User: The target is an anti-sigma factor antagonist from Dactylosporangium.

Target sequence: MTIGEERDTASLFVTADAAGGDTVVLTVSGEVDYETAPELRAAVLGAIEPHPAGVVLDLAGLRFMDSSGLGVIVGGWQRAQQADVRYVLRRVPPVIAEQFEMTGLDKVFTFADDQDDASAA

Starting nanobody sequence: QVKLEESGGGLVQAGGSLRLSCAASGSVFTILLMGWFRQAPGKEREFVADIFWGGDMPYYADSVKGRFTIYRDNYKNTVYLQMNSLKPEDTAVYYCNAFGFRTMRSYWGQGTQVTVSS

The predicted pose of the binder on its target:
Amino acid sequence: MTIGEERDTASLFVTADAAGGDTVVLTVSGEVDYETAPELRAAVLGAIEPHPAGVVLDLAGLRFMDSSGLGVIVGGWQRAQQADVRYVLRRVPPVIAEQFEMTGLDKVFTFADDQDDASAA
Amino acid sequence: QVKLEESGGGLVQAGGSLRLSCAASGSVFTILLMGWFRQAPGKEREFVADIFWGGDMPYYADSVKGRFTIYRDNYKNTVYLQMNSLKPEDTAVYYCNAFGFRTMRSYWGQGTQVTVSS
Repeated sequence: MTIGEERDTASLFVTADAAGGDTVVLTVSGEVDYETAPELRAAVLGAIEPHPAGVVLDLAGLRFMDSSGLGVIVGGWQRAQQADVRYVLRRVPPVIAEQFEMTGLDKVFTFADDQDDASAA
Repeated sequence: QVKLEESGGGLVQAGGSLRLSCAASGSVFTILLMGWFRQAPGKEREFVADIFWGGDMPYYADSVKGRFTIYRDNYKNTVYLQMNSLKPEDTAVYYCNAFGFRTMRSYWGQGTQVTVSS
């Protein structure tokens, strides 16, 4: 509360947009920690629940993620696998990519380079 | 590796309550998520609810939200599904599911029948 900006603008922001090919794009900005992870989880699972062809997590604006954030992203992957929904990460900041590499998730997740080079397939 | 045993299923009248239990054993320290799916005859298996192994961030399918509560007993390696205000449409085989982070695998229980009579 005494830390700079209002919590809504300084914490986590997730928007959902429809894209071609029955795909939902979730744009994630800000920080994911114990207090914001439930919001990210609701957004990710909510996008998967209608069984679209795919869900894309756009992480370009994600500045920080702790272990609860990582767990939410993995949980989304597991739910997408069970629902036969394609689950793609794109525009992963280097600090976040390092976390995936340290846990071996870089070998598990599907990545797209960016919107122009993403052959979201 | 991870073994799941469900209990608590049975026959109940509409409006009644049941509590399902799922006890995990084996490599339980690898579990990230535990939860419940259900399958009615002739229908696809559908998600019901899950919770992180630490007991936080429960999530519910819309069809059960407000009626079902998922929670974990940290001392017993057991996840519970409290089902209130049961409807005939809740009739299904309920399967416990655990997801292991290190293995990236799902583990399934044998299923327990829940029958809600009108």

Expert: All structures and binding effects here are computed predictions, not laboratory measurements.

User: What happens in the first trial, with binder mutations M57S, F101V and S106T?

Expert: Predicted affinity is much lower than for the starting design, our baseline. There, M57 in CDR2 lies against target A37, P38, R41 and V72. In CDR3, F101 covers target V74 and L105, while S106 grazes target Q78 and Q82. Shrinking the two hydrophobic side chains may cost packing, but the variant has no reliable pose to show it.

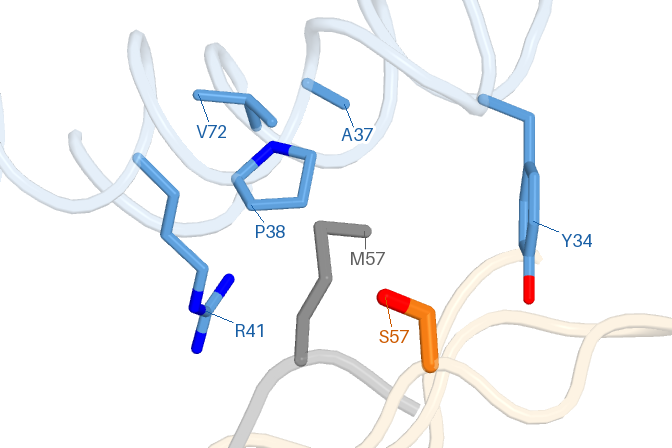
Binder M57S beside target A37, P38, R41 and V72, with the old side chain gray, the new one orange and target residues blue. Dashes in these pictures mark polar contacts in a single prediction; the description keeps to bonds found in a majority of the models.

User: What about S106T paired with P58T?

Expert: The pair is predicted to be strongly deleterious. Binder P58 has no stable target contact and S106 only marginal ones, so the old contacts do not explain this, and the new ones are uncertain. Proline restricts the backbone and might help position its neighbors.

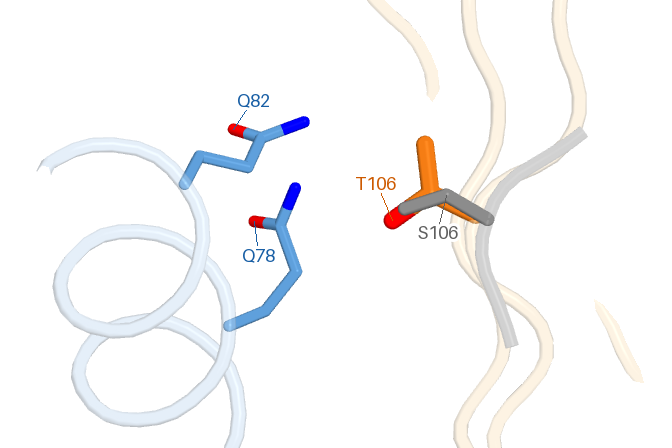
Binder S106T with target Q78 and Q82.

User: How do F52M, Y59R and F99I fare?

Expert: They are predicted to be severely damaging, leaving no dependable pose. In the baseline, binder F52 rests on target R41, G71 and V72, and binder F99 on target V74, W77 and Q78. Binder Y59 meets target L45 and hydrogen-bonds to E49 and the G46 backbone. Three aromatic rings go at once, so none can be blamed alone.

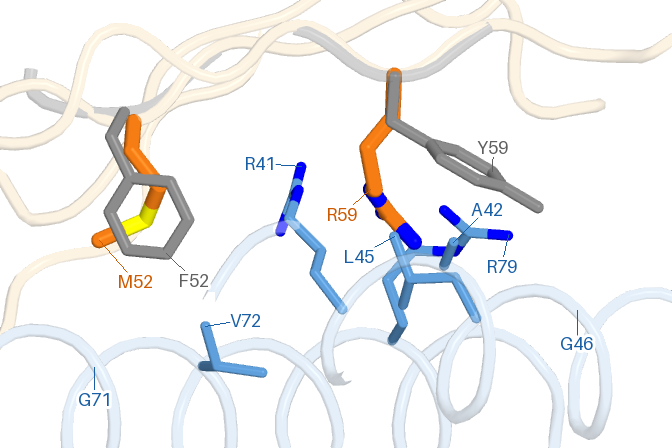
Binder Y59R and F52M, overlaid on the baseline pose, near target R41, L45, G46, G71 and V72.

User: And Y59G, F99Y and F101L?

Expert: Predicted affinity is far lower, and the binder's placement is uncertain. Glycine removes the side chain that reaches target L45, G46 and E49, while the other mutations alter both phenylalanines touching target V74. Either region could account for the loss.

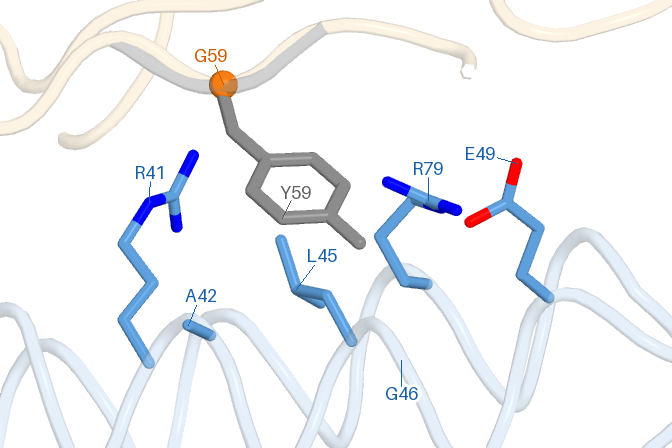
Binder Y59G, overlaid on the baseline pose, near target L45, G46 and E49.

User: What do Y59K and M104W do?

Expert: Together they are predicted to be highly deleterious. Binder M104 fits among target V74, W77, L105 and V108, where a rigid tryptophan may be too bulky. Lysine could in principle pair with target E49, but it lacks tyrosine's flat packing surface. No trustworthy pose is available to check either idea.

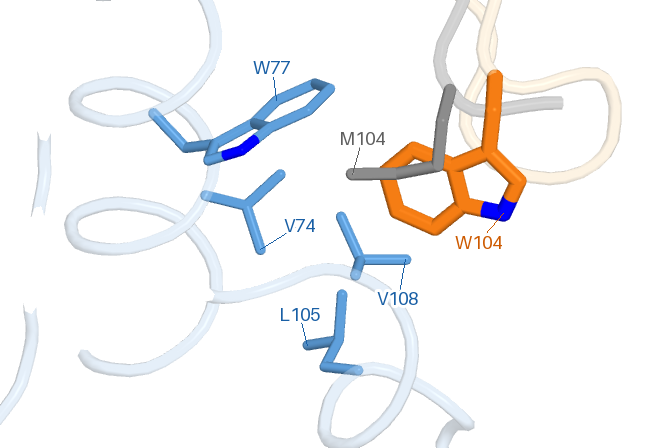
Binder M104W, overlaid on the baseline pose, among target V74, W77, L105 and V108.

User: What about L33H, Y59V and F99E?

Expert: Predicted affinity is again much lower, with the new contacts unresolved. Binder L33, in CDR1, only brushes target R41, G75 and Q78. Valine cannot make the side-chain hydrogen bonds of binder Y59, and F99E would bring a charge beside target V74 and W77, plausibly a poor match.

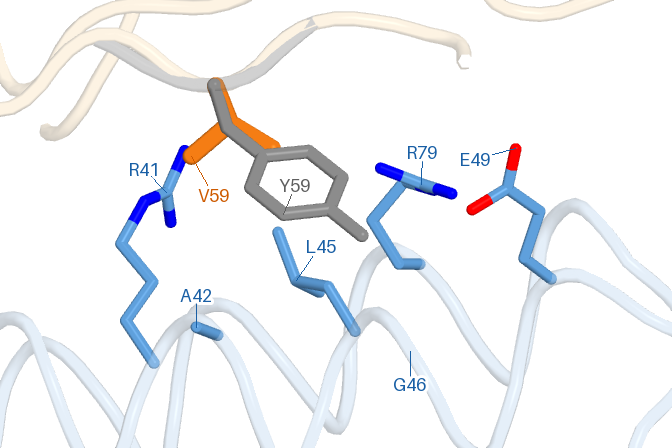
Binder Y59V, overlaid on the baseline pose, near target L45, G46 and E49.

User: How does the trial with I51W, F52W and F101N turn out?

Expert: It is predicted to be very damaging, and the complex cannot be modelled reliably. Binder I51 hardly reaches target R41, but binder F52 already sits against R41, G71 and V72, so added bulk may crowd the site. F101N also puts a polar group where a ring covered target V74 and L105.

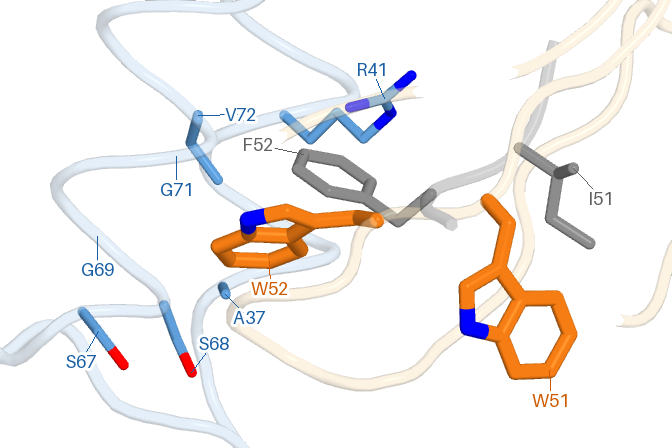
Binder F52W and I51W near target R41, G71 and V72.

User: What comes of F52T with N97E?

Expert: Predicted affinity is higher, and this becomes the baseline. Binder E97 in CDR3 keeps the asparagine's hydrogen bonds to target Q78 and Q82 and adds a salt bridge to R79. Binder T52 retains target R41 but gives up G71 and V72. Elsewhere, binder F37 gains packing against target R79, and binder S106 a hydrogen bond to target Q78. The new charge pair is a plausible cause, though neither mutation is tested alone.

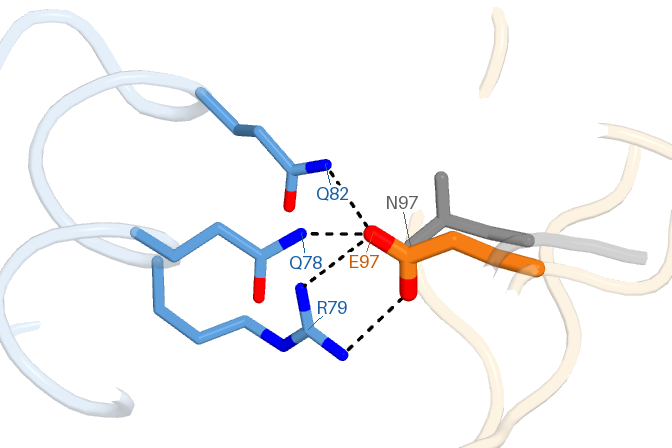
Binder N97E with target Q78, R79 and Q82.

User: On that baseline, what do F101V and S106T do?

Expert: They are predicted to be deleterious. Binder T106 preserves the hydrogen bond to target Q78. Binder F101 only skims target T103 in this baseline, and valine only skims target V74. Such similar contacts do not explain the decline.

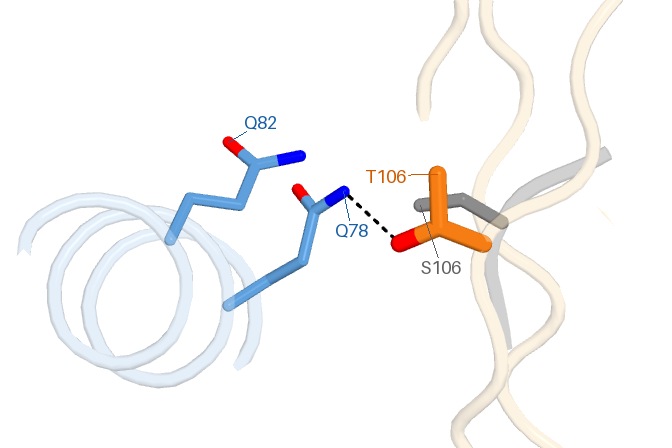
Binder S106T beside target Q78 and Q82.

User: And L33V with D50S?

Expert: Predicted affinity is far lower, with no reliable placement. Binder D50 in CDR2 forms salt bridges with target R41 and R79, which neutral serine cannot replace. That seems a likelier cause than shortening the lightly engaged binder L33, but the effects are not separated.

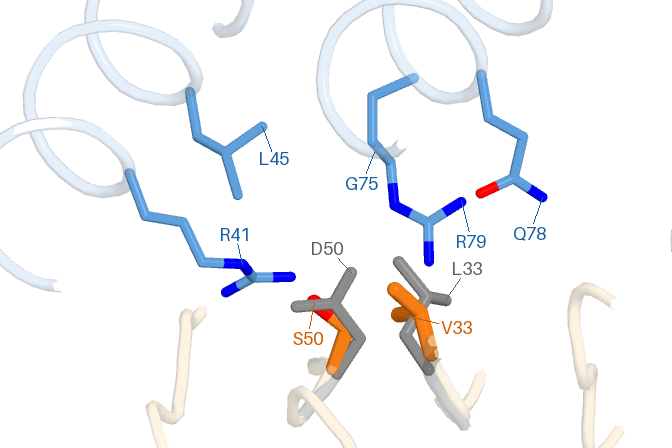
Binder D50S and L33V, overlaid on the baseline pose, near target R41, G75 and R79.

User: What if M57D comes with the reversion E97N?

Expert: That combination is predicted to be strongly deleterious. E97N removes the charge that pairs with target R79, and M57D removes the methionine spanning target A37, P38, R41 and V72. With the small T52 still in the binder, too little packing may remain, although the new contacts are unknown.

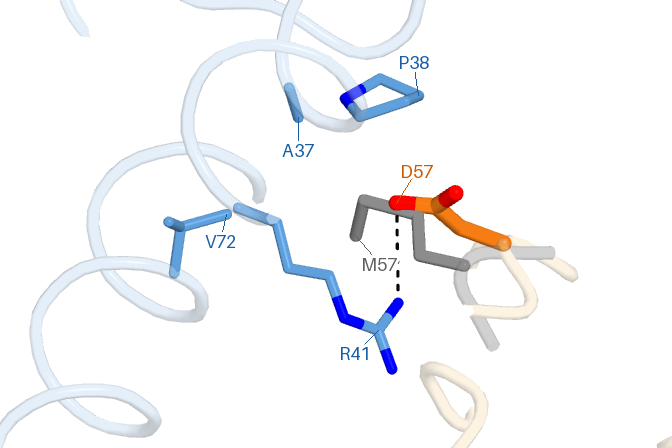
Binder M57D near target A37, P38, R41 and V72.

User: How about L33I and T52N?

Expert: Predicted affinity is lower. Binder I33 settles against target G75, which leucine only grazed, but binder N52 nearly loses the threonine's contact with target R41. The loss may outweigh the gain.

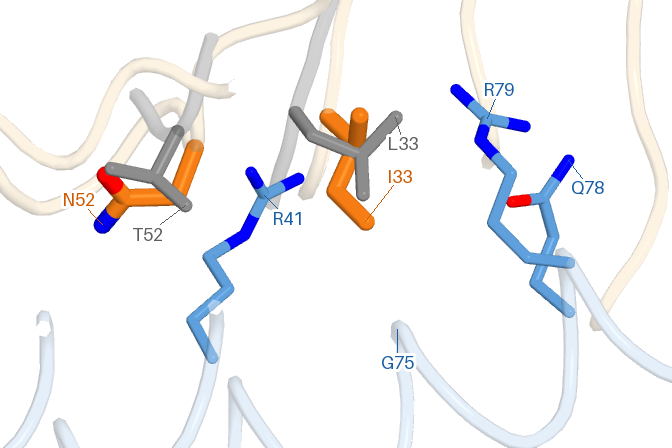
Binder L33I and T52N with target R41 and G75.

User: What is the result of M57S, F101V and M104L?

Expert: The set is predicted to be severely damaging. Binder S57 keeps the backbone hydrogen bond to target R41 but loses methionine's packing, and binder V101 loses even a faint contact. Binder L104 touches target W77 and V108, whereas methionine touched V74, W77 and L105. Reduced hydrophobic coverage is a reasonable explanation.

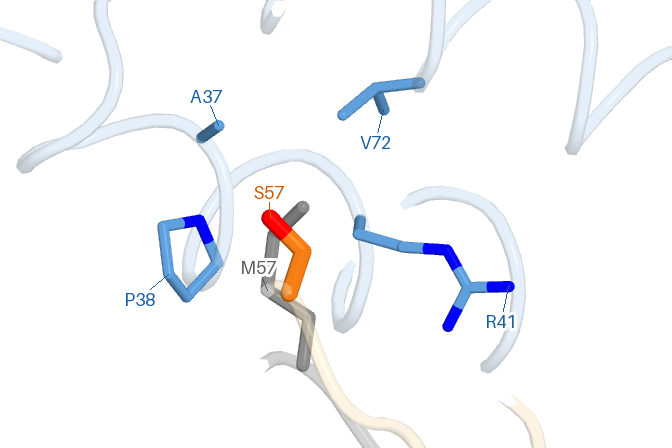
Binder M57S near target A37, P38, R41 and V72.

User: And Y59S with S106Y?

Expert: Predicted affinity is much lower, and no clear pose emerges. Serine is probably too short to reach target L45 and E49 as binder Y59 does. A tyrosine may also fit poorly where the small binder S106 hydrogen-bonds to target Q78.

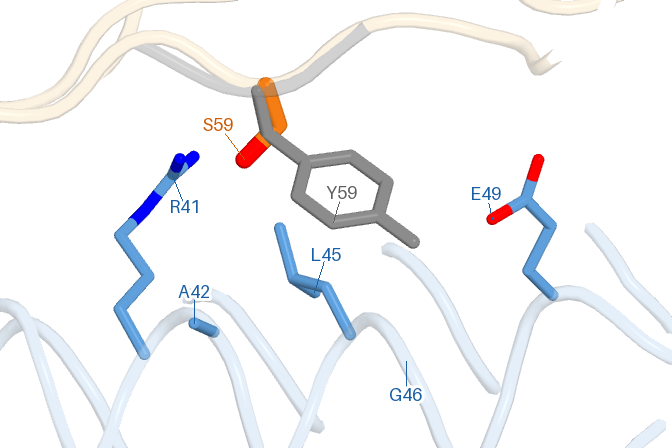
Binder Y59S, overlaid on the baseline pose, near target L45 and E49.

User: What do D50T and F99L give?

Expert: They are predicted to be highly damaging. Threonine lacks the charge that binder D50 offers target R41 and R79, and leucine has less surface than binder F99 to lay against target V74, W77 and Q78. Either could matter, since the variant's contacts are unresolved.

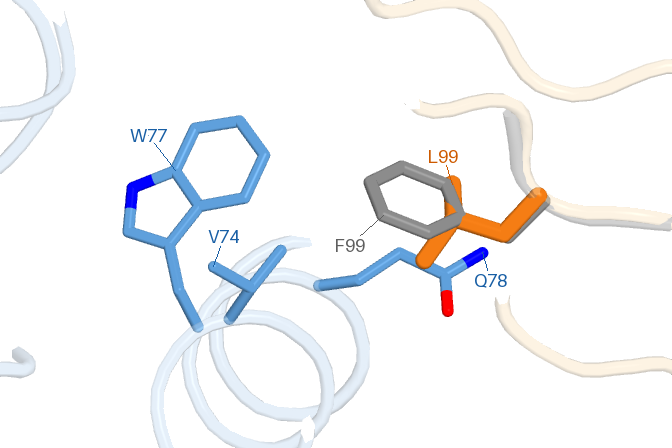
Binder F99L, overlaid on the baseline pose, near target V74, W77 and Q78.

User: What about T52F, M57D and M104L?

Expert: The combination is predicted to be neutral, so the baseline stays. Binder F52 regains target G71 and V72. Binder D57 keeps target P38 and the backbone hydrogen bond to R41 but sheds methionine's other packing, while binder L104 trades target V74 for V108. Gains and losses may cancel. M57D is thus predicted to be tolerated in this setting, with binder F52 and E97 present.

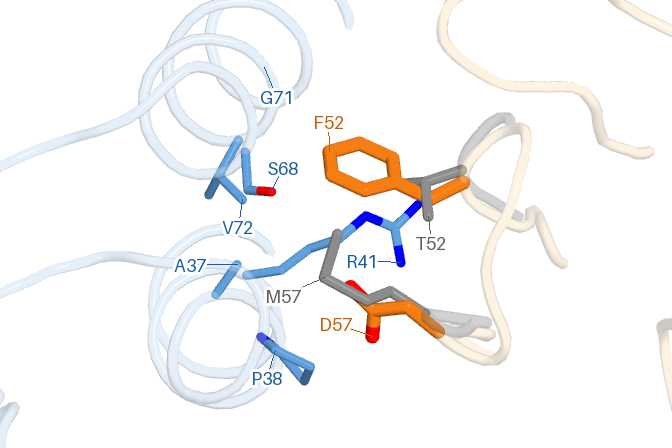
Binder M57D and T52F near target P38, R41, G71 and V72.

User: How do L33M, Y59F and S106H fare?

Expert: Predicted affinity is far lower, with no dependable pose. Y59F keeps the ring but removes the hydroxyl that bonds to target E49 and the L45 backbone. That hints that the hydroxyl matters, but S106H may also disrupt the bond to target Q78, and the effect of L33M is unknown.

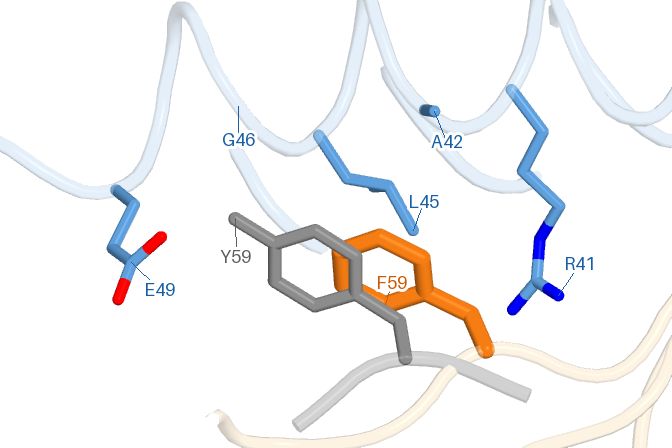
Binder Y59F near target L45, G46 and E49.

User: And L33Y, T52F and M57D?

Expert: These are predicted to be beneficial and are carried forward. Binder Y33 lies against target R79 and hydrogen-bonds to it, where leucine made only glancing contact. Binder F52 again covers target R41, G71 and V72. Binder D57 packs less than methionine, but keeps target P38 and the backbone hydrogen bond to R41 and adds a salt bridge to that arginine. Meanwhile, binder E97 loses its bond to target Q78, and binder F99 its contact with target W77.

The neutral trial also had T52F and M57D, which points toward L33Y. However, that trial carried M104L too, so tyrosine cannot take sole credit.

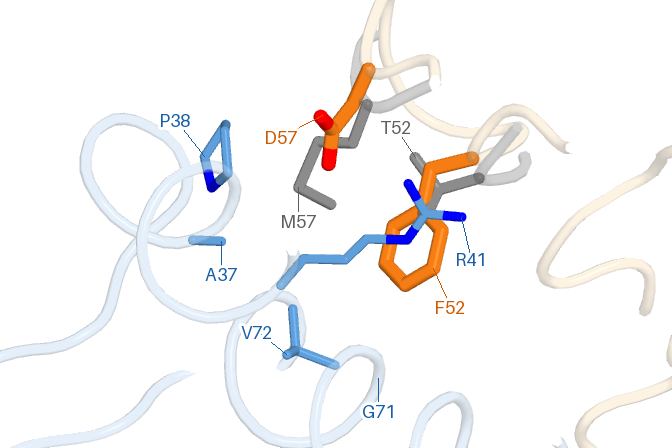
Binder M57D and T52F beside target P38, R41, G71 and V72.

User: Which design is best overall?

Expert: This latest baseline, which has higher predicted affinity than the start and a confidently modelled interface. It carries L33Y, M57D and N97E, with binder position 52 back to phenylalanine.

Final sequence: QVKLEESGGGLVQAGGSLRLSCAASGSVFTILYMGWFRQAPGKEREFVADIFWGGDDPYYADSVKGRFTIYRDNYKNTVYLQMNSLKPEDTAVYYCEAFGFRTMRSYWGQGTQVTVSS

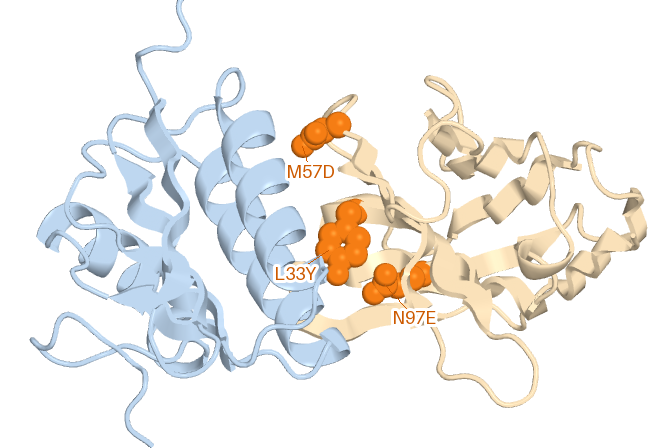
The whole final complex, with the target pale blue, the binder pale orange and the side chains from L33Y, M57D and N97E as orange spheres.

User: What does this target want from a binder?

Expert: The predictions favor acidic side chains facing the target's helical arginines: binder D50 pairs with both R41 and R79, binder D57 with R41, and binder E97 with R79. Aromatic rings surround these pairs, with binder Y33, F37 and F47 against target R79 and binder F52 against target R41, although threonine can serve at position 52 alongside M57 and E97.

They also favor tyrosine at binder position 59, offering a ring to target L45 and a hydroxyl to E49. Hydrophobic binder L32, F99, F101 and M104 cover the patch around target V74, and the small, polar binder S106 meets target Q78.

The predictions argue against neutralizing binder D50, replacing Y59 or F99, shrinking F101, enlarging S106 or putting serine at position 57. Every trial combines mutations, so these cautions are inferences rather than isolated effects.